# Side-chain swaps in a nanobody against an Acidobacteriota toxin

The site on this Acidobacteriota toxin mixes aromatic and aliphatic side chains with polar and charged ones. A binder must cover the nonpolar surface without leaving nearby charges buried and unpaired. The binder here is a nanobody (VHH), and each step alters the working design, the best one so far. All structures and effects are computed predictions for the interface, not measurements.

Target sequence: MAKYIITAQAEKDIDEILIYIATDNLDAALVFNNRLTDLFEMLADNTQAGRERPELKEELRSFPEDNYLIFYRLWGGKVAIVRVLYAARDLDELFA

Starting nanobody: EVQLVESGGGLVQAGGSLRLSCVASGIGESSEKMAWYRQPPGNERDWVATIEGGSTKYADSVKGRFTVSRDNAKNTLYLQMNSLEPEDTATYYCWDDDLLIWGQGTLVTVSS

Structure prediction before any mutation:
């Protein structure tokens, strides 16, 4: 069974991205959302797939998807999706 | 989804006490490191207190007056605030450092 959760902040991140994409192309937003869902299931089955990010936060990993990074960790025996951010973004404010 | 919900804020006279609660909804798991922050009107958000495992730390301005604690069975973080002063007036936010999420905040107003 898939064993992942999404935090409220990650849901907000995803919603903002989908709105941004859908303003230009609704079908592209739907495709991206499906790709994210498939990716979260893959990460739940392959927790070590992402790059360790100890410089940002202990136990944090990231995995790329298009121009975005999926930030996740193991938490309570599950994969927790904590953020979905544009890859070129300055991350210092998020982890200070 | 997992979110944090604060409660217990309100209006209190100087010298009074309040206890704030922060409940993590969506699952029954507990994070290792959590904190309280506050944002006074018109100012930036300031750190108040942290709990990590069994260890607690406090900002100098609240030491001896505020106590952070938690009940892992209830997945709840508490802030006991005693000897309140008008300068403690702020919106108080719960922060989960493991999951990197904020609560929505609860307003505390301390009248002189």
């Amino acid at each position: 069974m898939a064993k992942y959760i999404i935090t409220a902040q990650a849901e907000k991140d995803i919603d903002e991205i989908l709105i941004y994409i859908a303003t230009d192309n609704l079908d592209a937003a739907l495709v991206f959302n499906n790709r994210l869902t498939d990716l979260f299931e893959m990460l739940a089955d392959n927790t070590q797939a992402g790059r360790e990010r100890p410089e940002l936060k202990e136990e944090l990993r990231s995995f790329p998807e298009d121009n975005y990074l999926i930030f996740y960790r193991l938490w309570g025996g599950k994969v927790a999706i904590v953020r979905v951010l544009y890859a070129a973004r300055d991350l210092d404010e998020l982890f200070a | 989804e997992v979110q944090l919900v604060e409660s217990g804020g309100g209006l209190v006279q100087a010298g009074g006490s309040l206890r704030l609660s922060c409940v993590a909804s969506g699952i029954g798991e507990s994070s290792e490191k959590m904190a309280w922050y506050r944002q006074p009107p018109g100012n930036e958000r300031d750190w108040v207190a942290t709990i990590e495992g069994g260890s607690t730390k406090y900002a100098d301005s609240v030491k001896g007056r505020f106590t952070v604690s938690r009940d892992n069975a209830k997945n709840t973080l508490y802030l006991q605030m005693n000897s309140l002063e008008p300068e403690d007036t702020a919106t108080y936010y719960c922060w989960d450092d493991d999951l990197l999420i904020w609560g929505q905040g609860t307003l505390v107003t301390v009248s002189s």

Numbering is sequential along each chain and follows no antibody scheme. At the start, the binder's CDR1 lies against target Trp75, while CDR3 reaches target Thr7, Lys57, Trp75 and Phe95. Every swap is in the binder.

## Gly28→Glu

Gly28, in CDR1, has no stable contact with the target. Glutamate here is predicted to improve binding, and the swap is kept. Glu28 makes no lasting contact either, but binder Glu29 gains a salt bridge to target Lys78 and binder Asp98 now rests on target Trp75. The benefit may be indirect, through the loop's shape or charge.

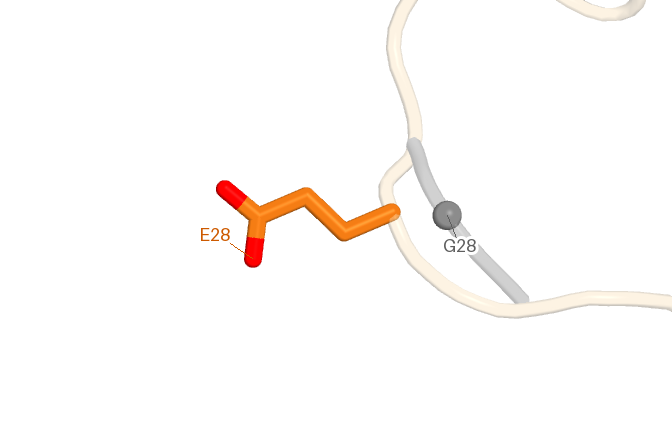
Gly28→Glu, with no target residue near enough to draw; close-ups show the old side chain in gray, the new in orange and target residues in blue. Dashes in these pictures mark polar contacts in a single prediction; some don't hold up in repeat predictions, and the text doesn't count them.

## Ile27→Glu

Ile27, also in CDR1, lies against target Ile5 and Trp75. Predicted binding is about the same with glutamate, so isoleucine stays. Glu27 keeps Trp75, loses Ile5 and takes over the Lys78 salt bridge from binder Glu29, apparently trading one ion pair for another.

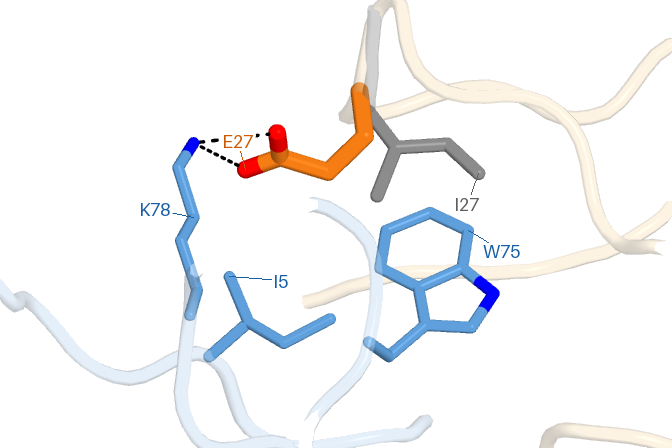
Ile27→Glu beside target Ile5, Trp75 and Lys78.

## Glu29→Ser

Glu29 touches target Trp75 and Gly76 and pairs with Lys78. The modelled interaction is essentially unchanged, and the swap is not adopted. Ser29 retains only the Trp75 contact, which suggests that this salt bridge contributes little net gain.

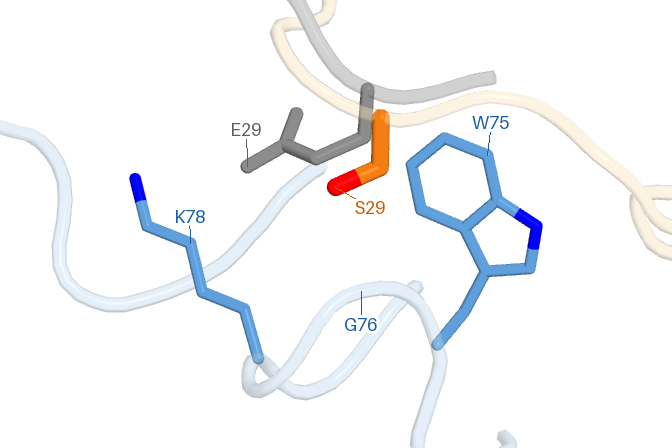
Glu29→Ser beside target Trp75, Gly76 and Lys78.

## Leu100→Ile

Leu100, in CDR3, sits against target Lys57 and Phe95. The predicted effect is neutral, and leucine remains. Ile100 meets the same partners, so this patch seems to accept either branching pattern.

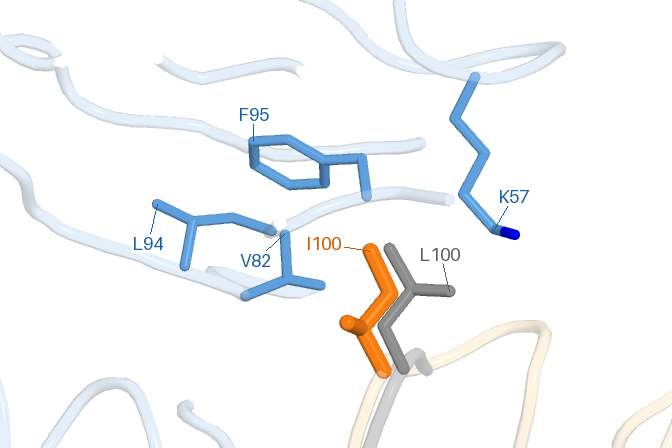
Leu100→Ile among target Lys57, Val82, Leu94 and Phe95.

## Ser31→Lys

Ser31, in CDR1, hydrogen-bonds to target Trp75. Lysine is predicted to impair binding severely. The variant has no reliable pose, so its contacts are unknown, but a long cation may be a poor substitute for a compact hydroxyl.

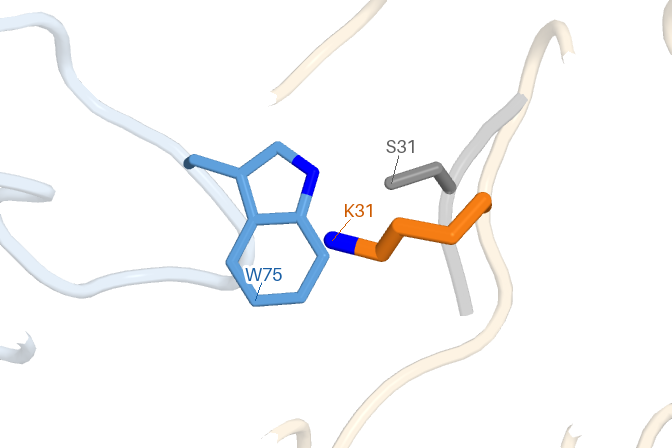
Ser31→Lys, overlaid on the earlier design's pose, with target Trp75.

## Leu99→Phe

Leu99, in CDR3, nestles against target Thr7 and Trp75. With phenylalanine the modelled interaction gets much weaker, and the binder's placement becomes uncertain. A rigid ring may not fit the space that leucine fills.

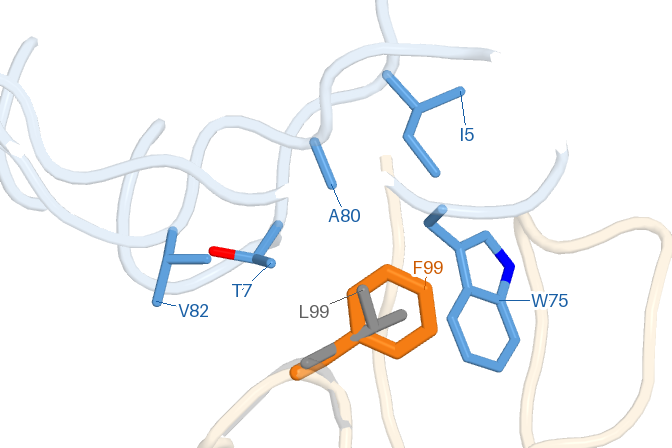
Leu99→Phe among target Ile5, Thr7, Trp75, Ala80 and Val82.

## Leu99→Gln

Glutamine replaces the same leucine, the neighbour of target Thr7 and Trp75. The predicted effect is strongly negative. No dependable pose emerges, though burying an amide in largely nonpolar surroundings would plausibly be costly.

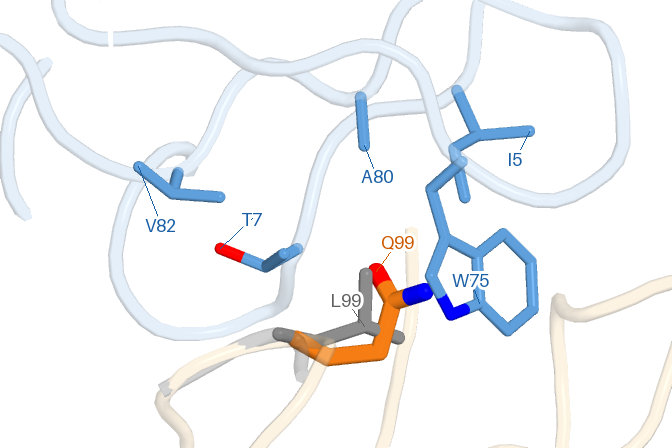
Leu99→Gln, overlaid on the earlier design's pose, with target Ile5, Thr7, Trp75, Ala80 and Val82.

## Glu29→Phe

This step puts an aromatic ring in place of Glu29, which contacts target Trp75, Gly76 and Lys78. Predicted binding falls sharply, and the complex cannot be modelled with confidence. Since serine gives up the charge harmlessly, hydrophobic bulk is the likelier problem.

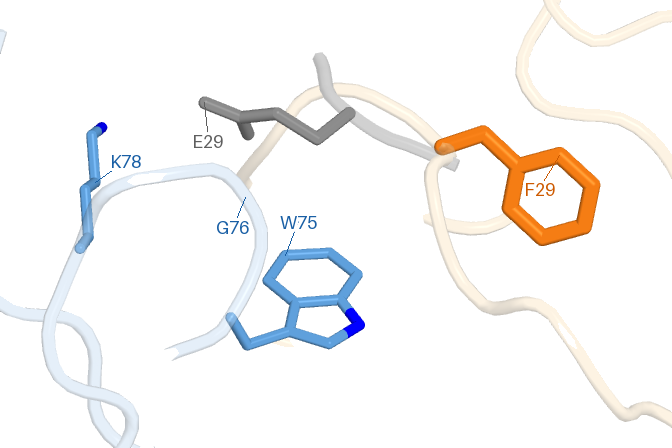
Glu29→Phe beside target Trp75, Gly76 and Lys78.

## Ile101→Leu

Ile101, in CDR3, touches target Thr7. The modelled interaction gets much stronger with leucine, which enters the working design. Leu101 keeps Thr7 and also reaches Gln9 in the adjoining target helix. Moving the branch one carbon farther from the backbone probably suits this surface better.

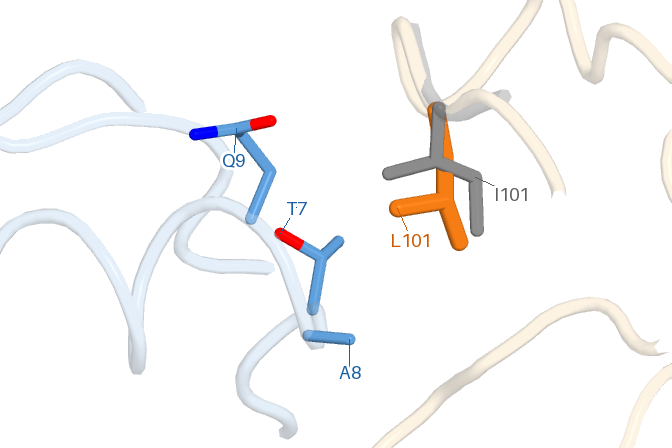
Ile101→Leu beside target Thr7, Ala8 and Gln9.

## Glu29→Ile

Glu29, the partner of target Trp75, Gly76 and Lys78, now becomes isoleucine. The swap is predicted to impair binding greatly and leaves the pose in doubt. Together with phenylalanine, it suggests that this position prefers polar side chains to bulky nonpolar ones.

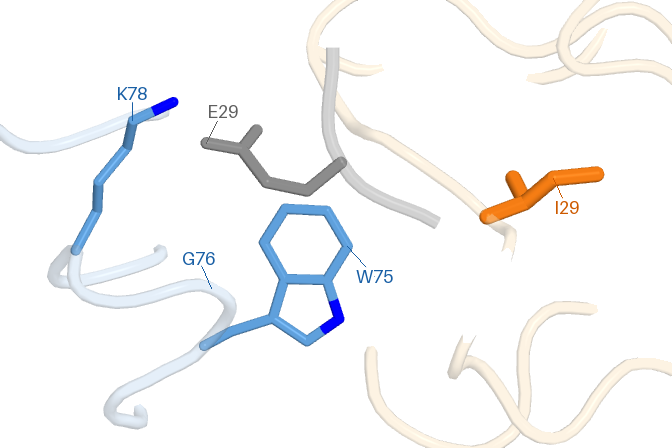
Glu29→Ile, overlaid on the earlier design's pose, with target Trp75, Gly76 and Lys78.

## Asp98→Ser

Asp98, in CDR3, rests on target Trp75 and forms a backbone hydrogen bond to target Arg73. Serine has a large negative predicted effect. The backbone bond survives, but the Trp75 contact goes, as does that between binder Glu1 and target Glu11. Aspartate may supply both packing and a useful charge near the arginine.

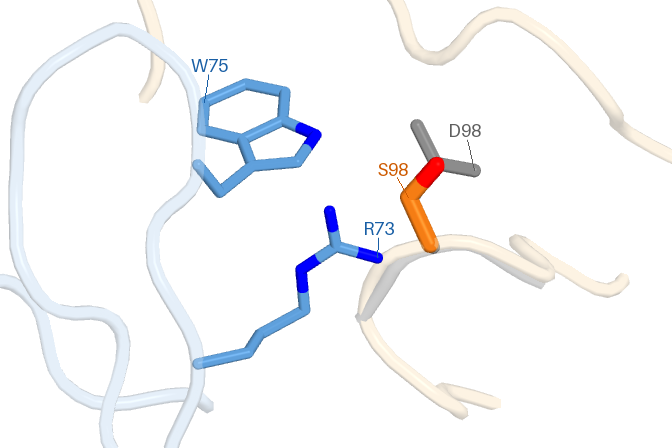
Asp98→Ser beside target Arg73 and Trp75.

## Leu99→Pro

In the current working design, Leu99 leans on target Trp75. Proline makes the modelled interaction far weaker, with no trustworthy pose. Its ring shortens the side chain's reach and constrains the backbone, either of which could disturb CDR3.

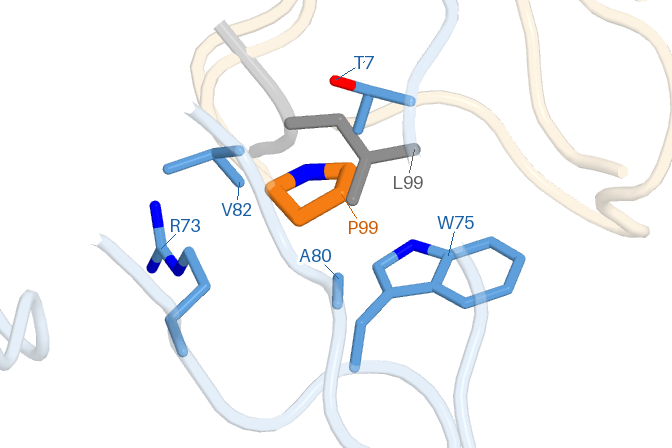
Leu99→Pro among target Thr7, Arg73, Trp75, Ala80 and Val82.

## Ser31→Asn/Asp97→Thr

Ser31 hydrogen-bonds to target Trp75, and Asp97, in CDR3, forms a salt bridge with target Lys57. Together the swaps are predicted to impair binding heavily. The pose is unresolved, and although both polar contacts are at risk, neither swap can be blamed alone.

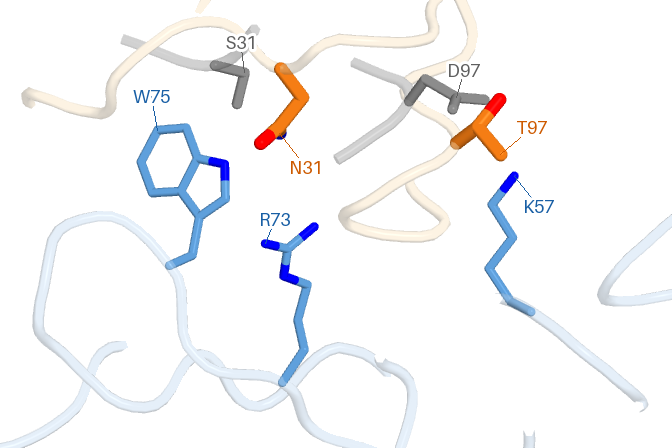
Ser31→Asn/Asp97→Thr with target Lys57, Arg73 and Trp75.

## Leu99→Met

Methionine takes the place of Leu99 against target Trp75. The predicted effect is very unfavorable. Met99 touches target Thr7, Trp75 and Ala80, and binder Val2 gains contact with Thr7, but binder Ser31 loses its hydrogen bond and binder Glu1 leaves target Glu11. The longer chain may shift the binder at the expense of contacts elsewhere.

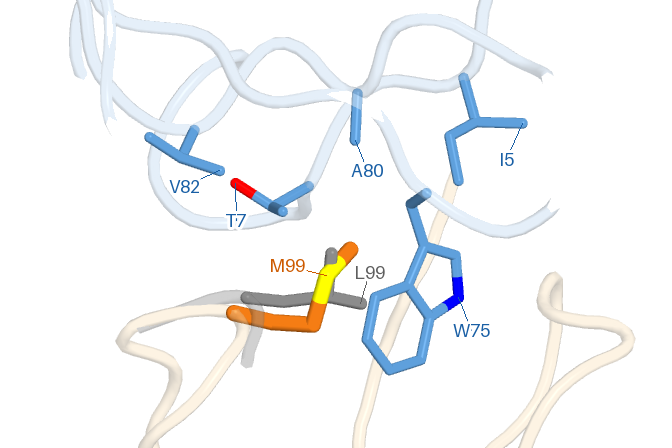
Leu99→Met among target Ile5, Thr7, Trp75, Ala80 and Val82.

## Ser31→Ile

This swap removes the hydroxyl from Ser31, which hydrogen-bonds to target Trp75. Modelled binding weakens greatly. Ile31 only grazes Trp75, and a regained contact between binder Leu99 and target Thr7 does not compensate. As with lysine, the result points to a need for a small hydrogen-bonding group.

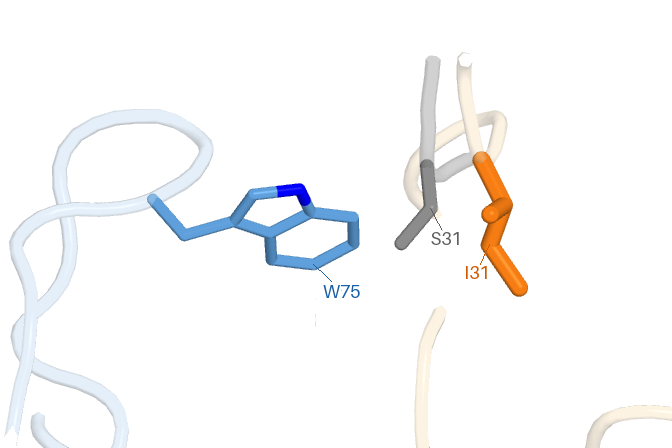
Ser31→Ile beside target Trp75.

## Ile27→Ala/Glu29→Ser

Ile27 touches target Trp75, while Glu29 contacts Trp75, Gly76 and Lys78. The pair is predicted to improve binding, and both swaps are carried forward. Ala27 hardly meets Trp75, whereas Ser29 stays against it. Binder Glu28 picks up the Lys78 salt bridge, binder Leu99 regains target Thr7, and binder Val2 loses target Ile5.

Smaller neighbours may let Glu28 turn toward the lysine. Ser29 alone was neutral in an earlier design and Ala27 is untested alone, so the credit belongs to the pair.

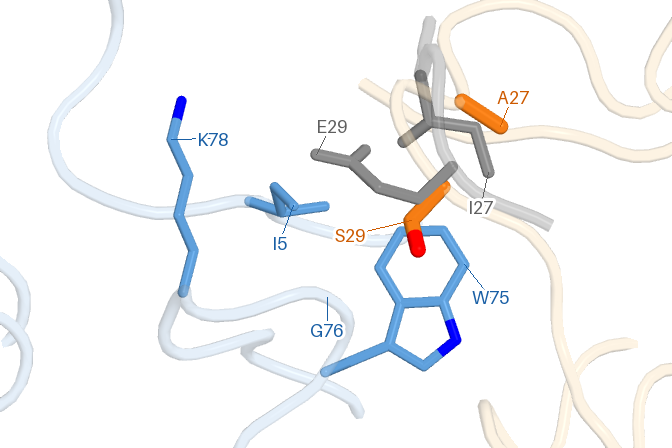
Ile27→Ala/Glu29→Ser with target Ile5, Trp75, Gly76 and Lys78.

## Leu99→Thr

Leu99, again in contact with target Thr7 and Trp75, becomes threonine. The modelled interaction gets considerably weaker, and the binder has no well-defined position. A short, polar side chain probably leaves the space underfilled.

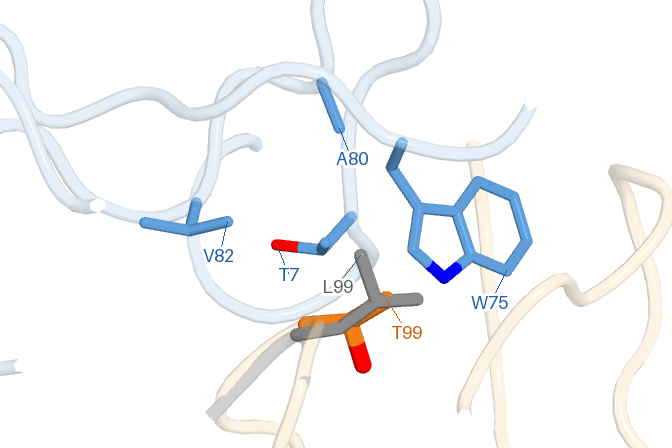
Leu99→Thr, overlaid on the earlier design's pose, with target Thr7, Trp75, Ala80 and Val82.

## Ser29→Arg/Leu99→Gly

Ser29 lies against target Trp75, and Leu99 against Thr7 and Trp75. The combined predicted effect is strongly negative, with no credible pose. Glycine removes the leucine's packing and arginine brings positive charge near target Lys78, but their effects cannot be separated.

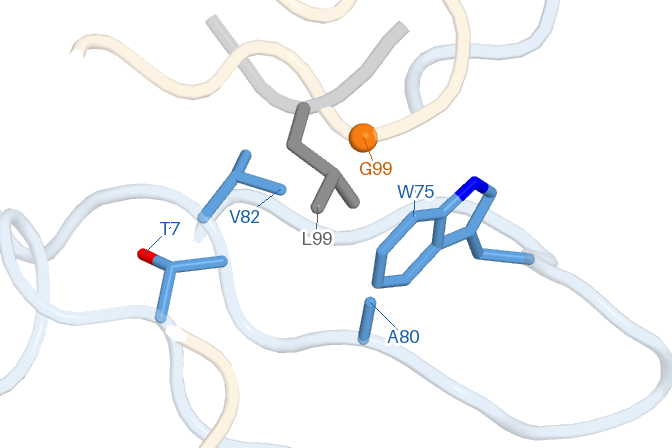
Leu99→Gly, one swap of this pair, with target Thr7, Trp75, Ala80 and Val82.

## The resulting design

The best design carries Ile27→Ala/Gly28→Glu/Glu29→Ser/Ile101→Leu. It is predicted to bind far better than the starting nanobody, and its interface is modelled with confidence.

Final sequence: EVQLVESGGGLVQAGGSLRLSCVASGAESSSEKMAWYRQPPGNERDWVATIEGGSTKYADSVKGRFTVSRDNAKNTLYLQMNSLEPEDTATYYCWDDDLLLWGQGTLVTVSS

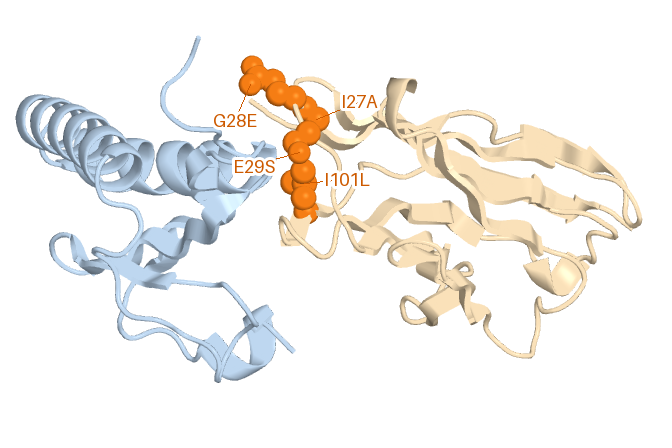
The final complex, with the target in pale blue, the binder in pale orange and side chains changed from the start as orange spheres.

## What the target wants from a binder

The predictions favor a close fit around target Trp75. Binder position 99 needs leucine there, since larger, longer, shorter and more polar replacements all fare much worse. Binder Ser31 is favored as a compact hydrogen-bond partner, and Asp98 is preferred to serine. Leucine at binder position 101 spans target Thr7 and Gln9, while either leucine or isoleucine at 100 covers target Lys57 and Phe95.

Acidic binder residues meet the target's lysines, Asp97 at Lys57 and Glu28 at Lys78, though a salt bridge alone does not guarantee a predicted gain. Small residues at binder positions 27 and 29 are favored together. Binder Val2 adds backbone hydrogen bonds to target Ile6 and Ala8, a feature these steps do not test.

The predictions argue against bulky hydrophobes at binder position 29, lysine or isoleucine at 31, and extra contacts at 99 that come at the cost of the surrounding fit.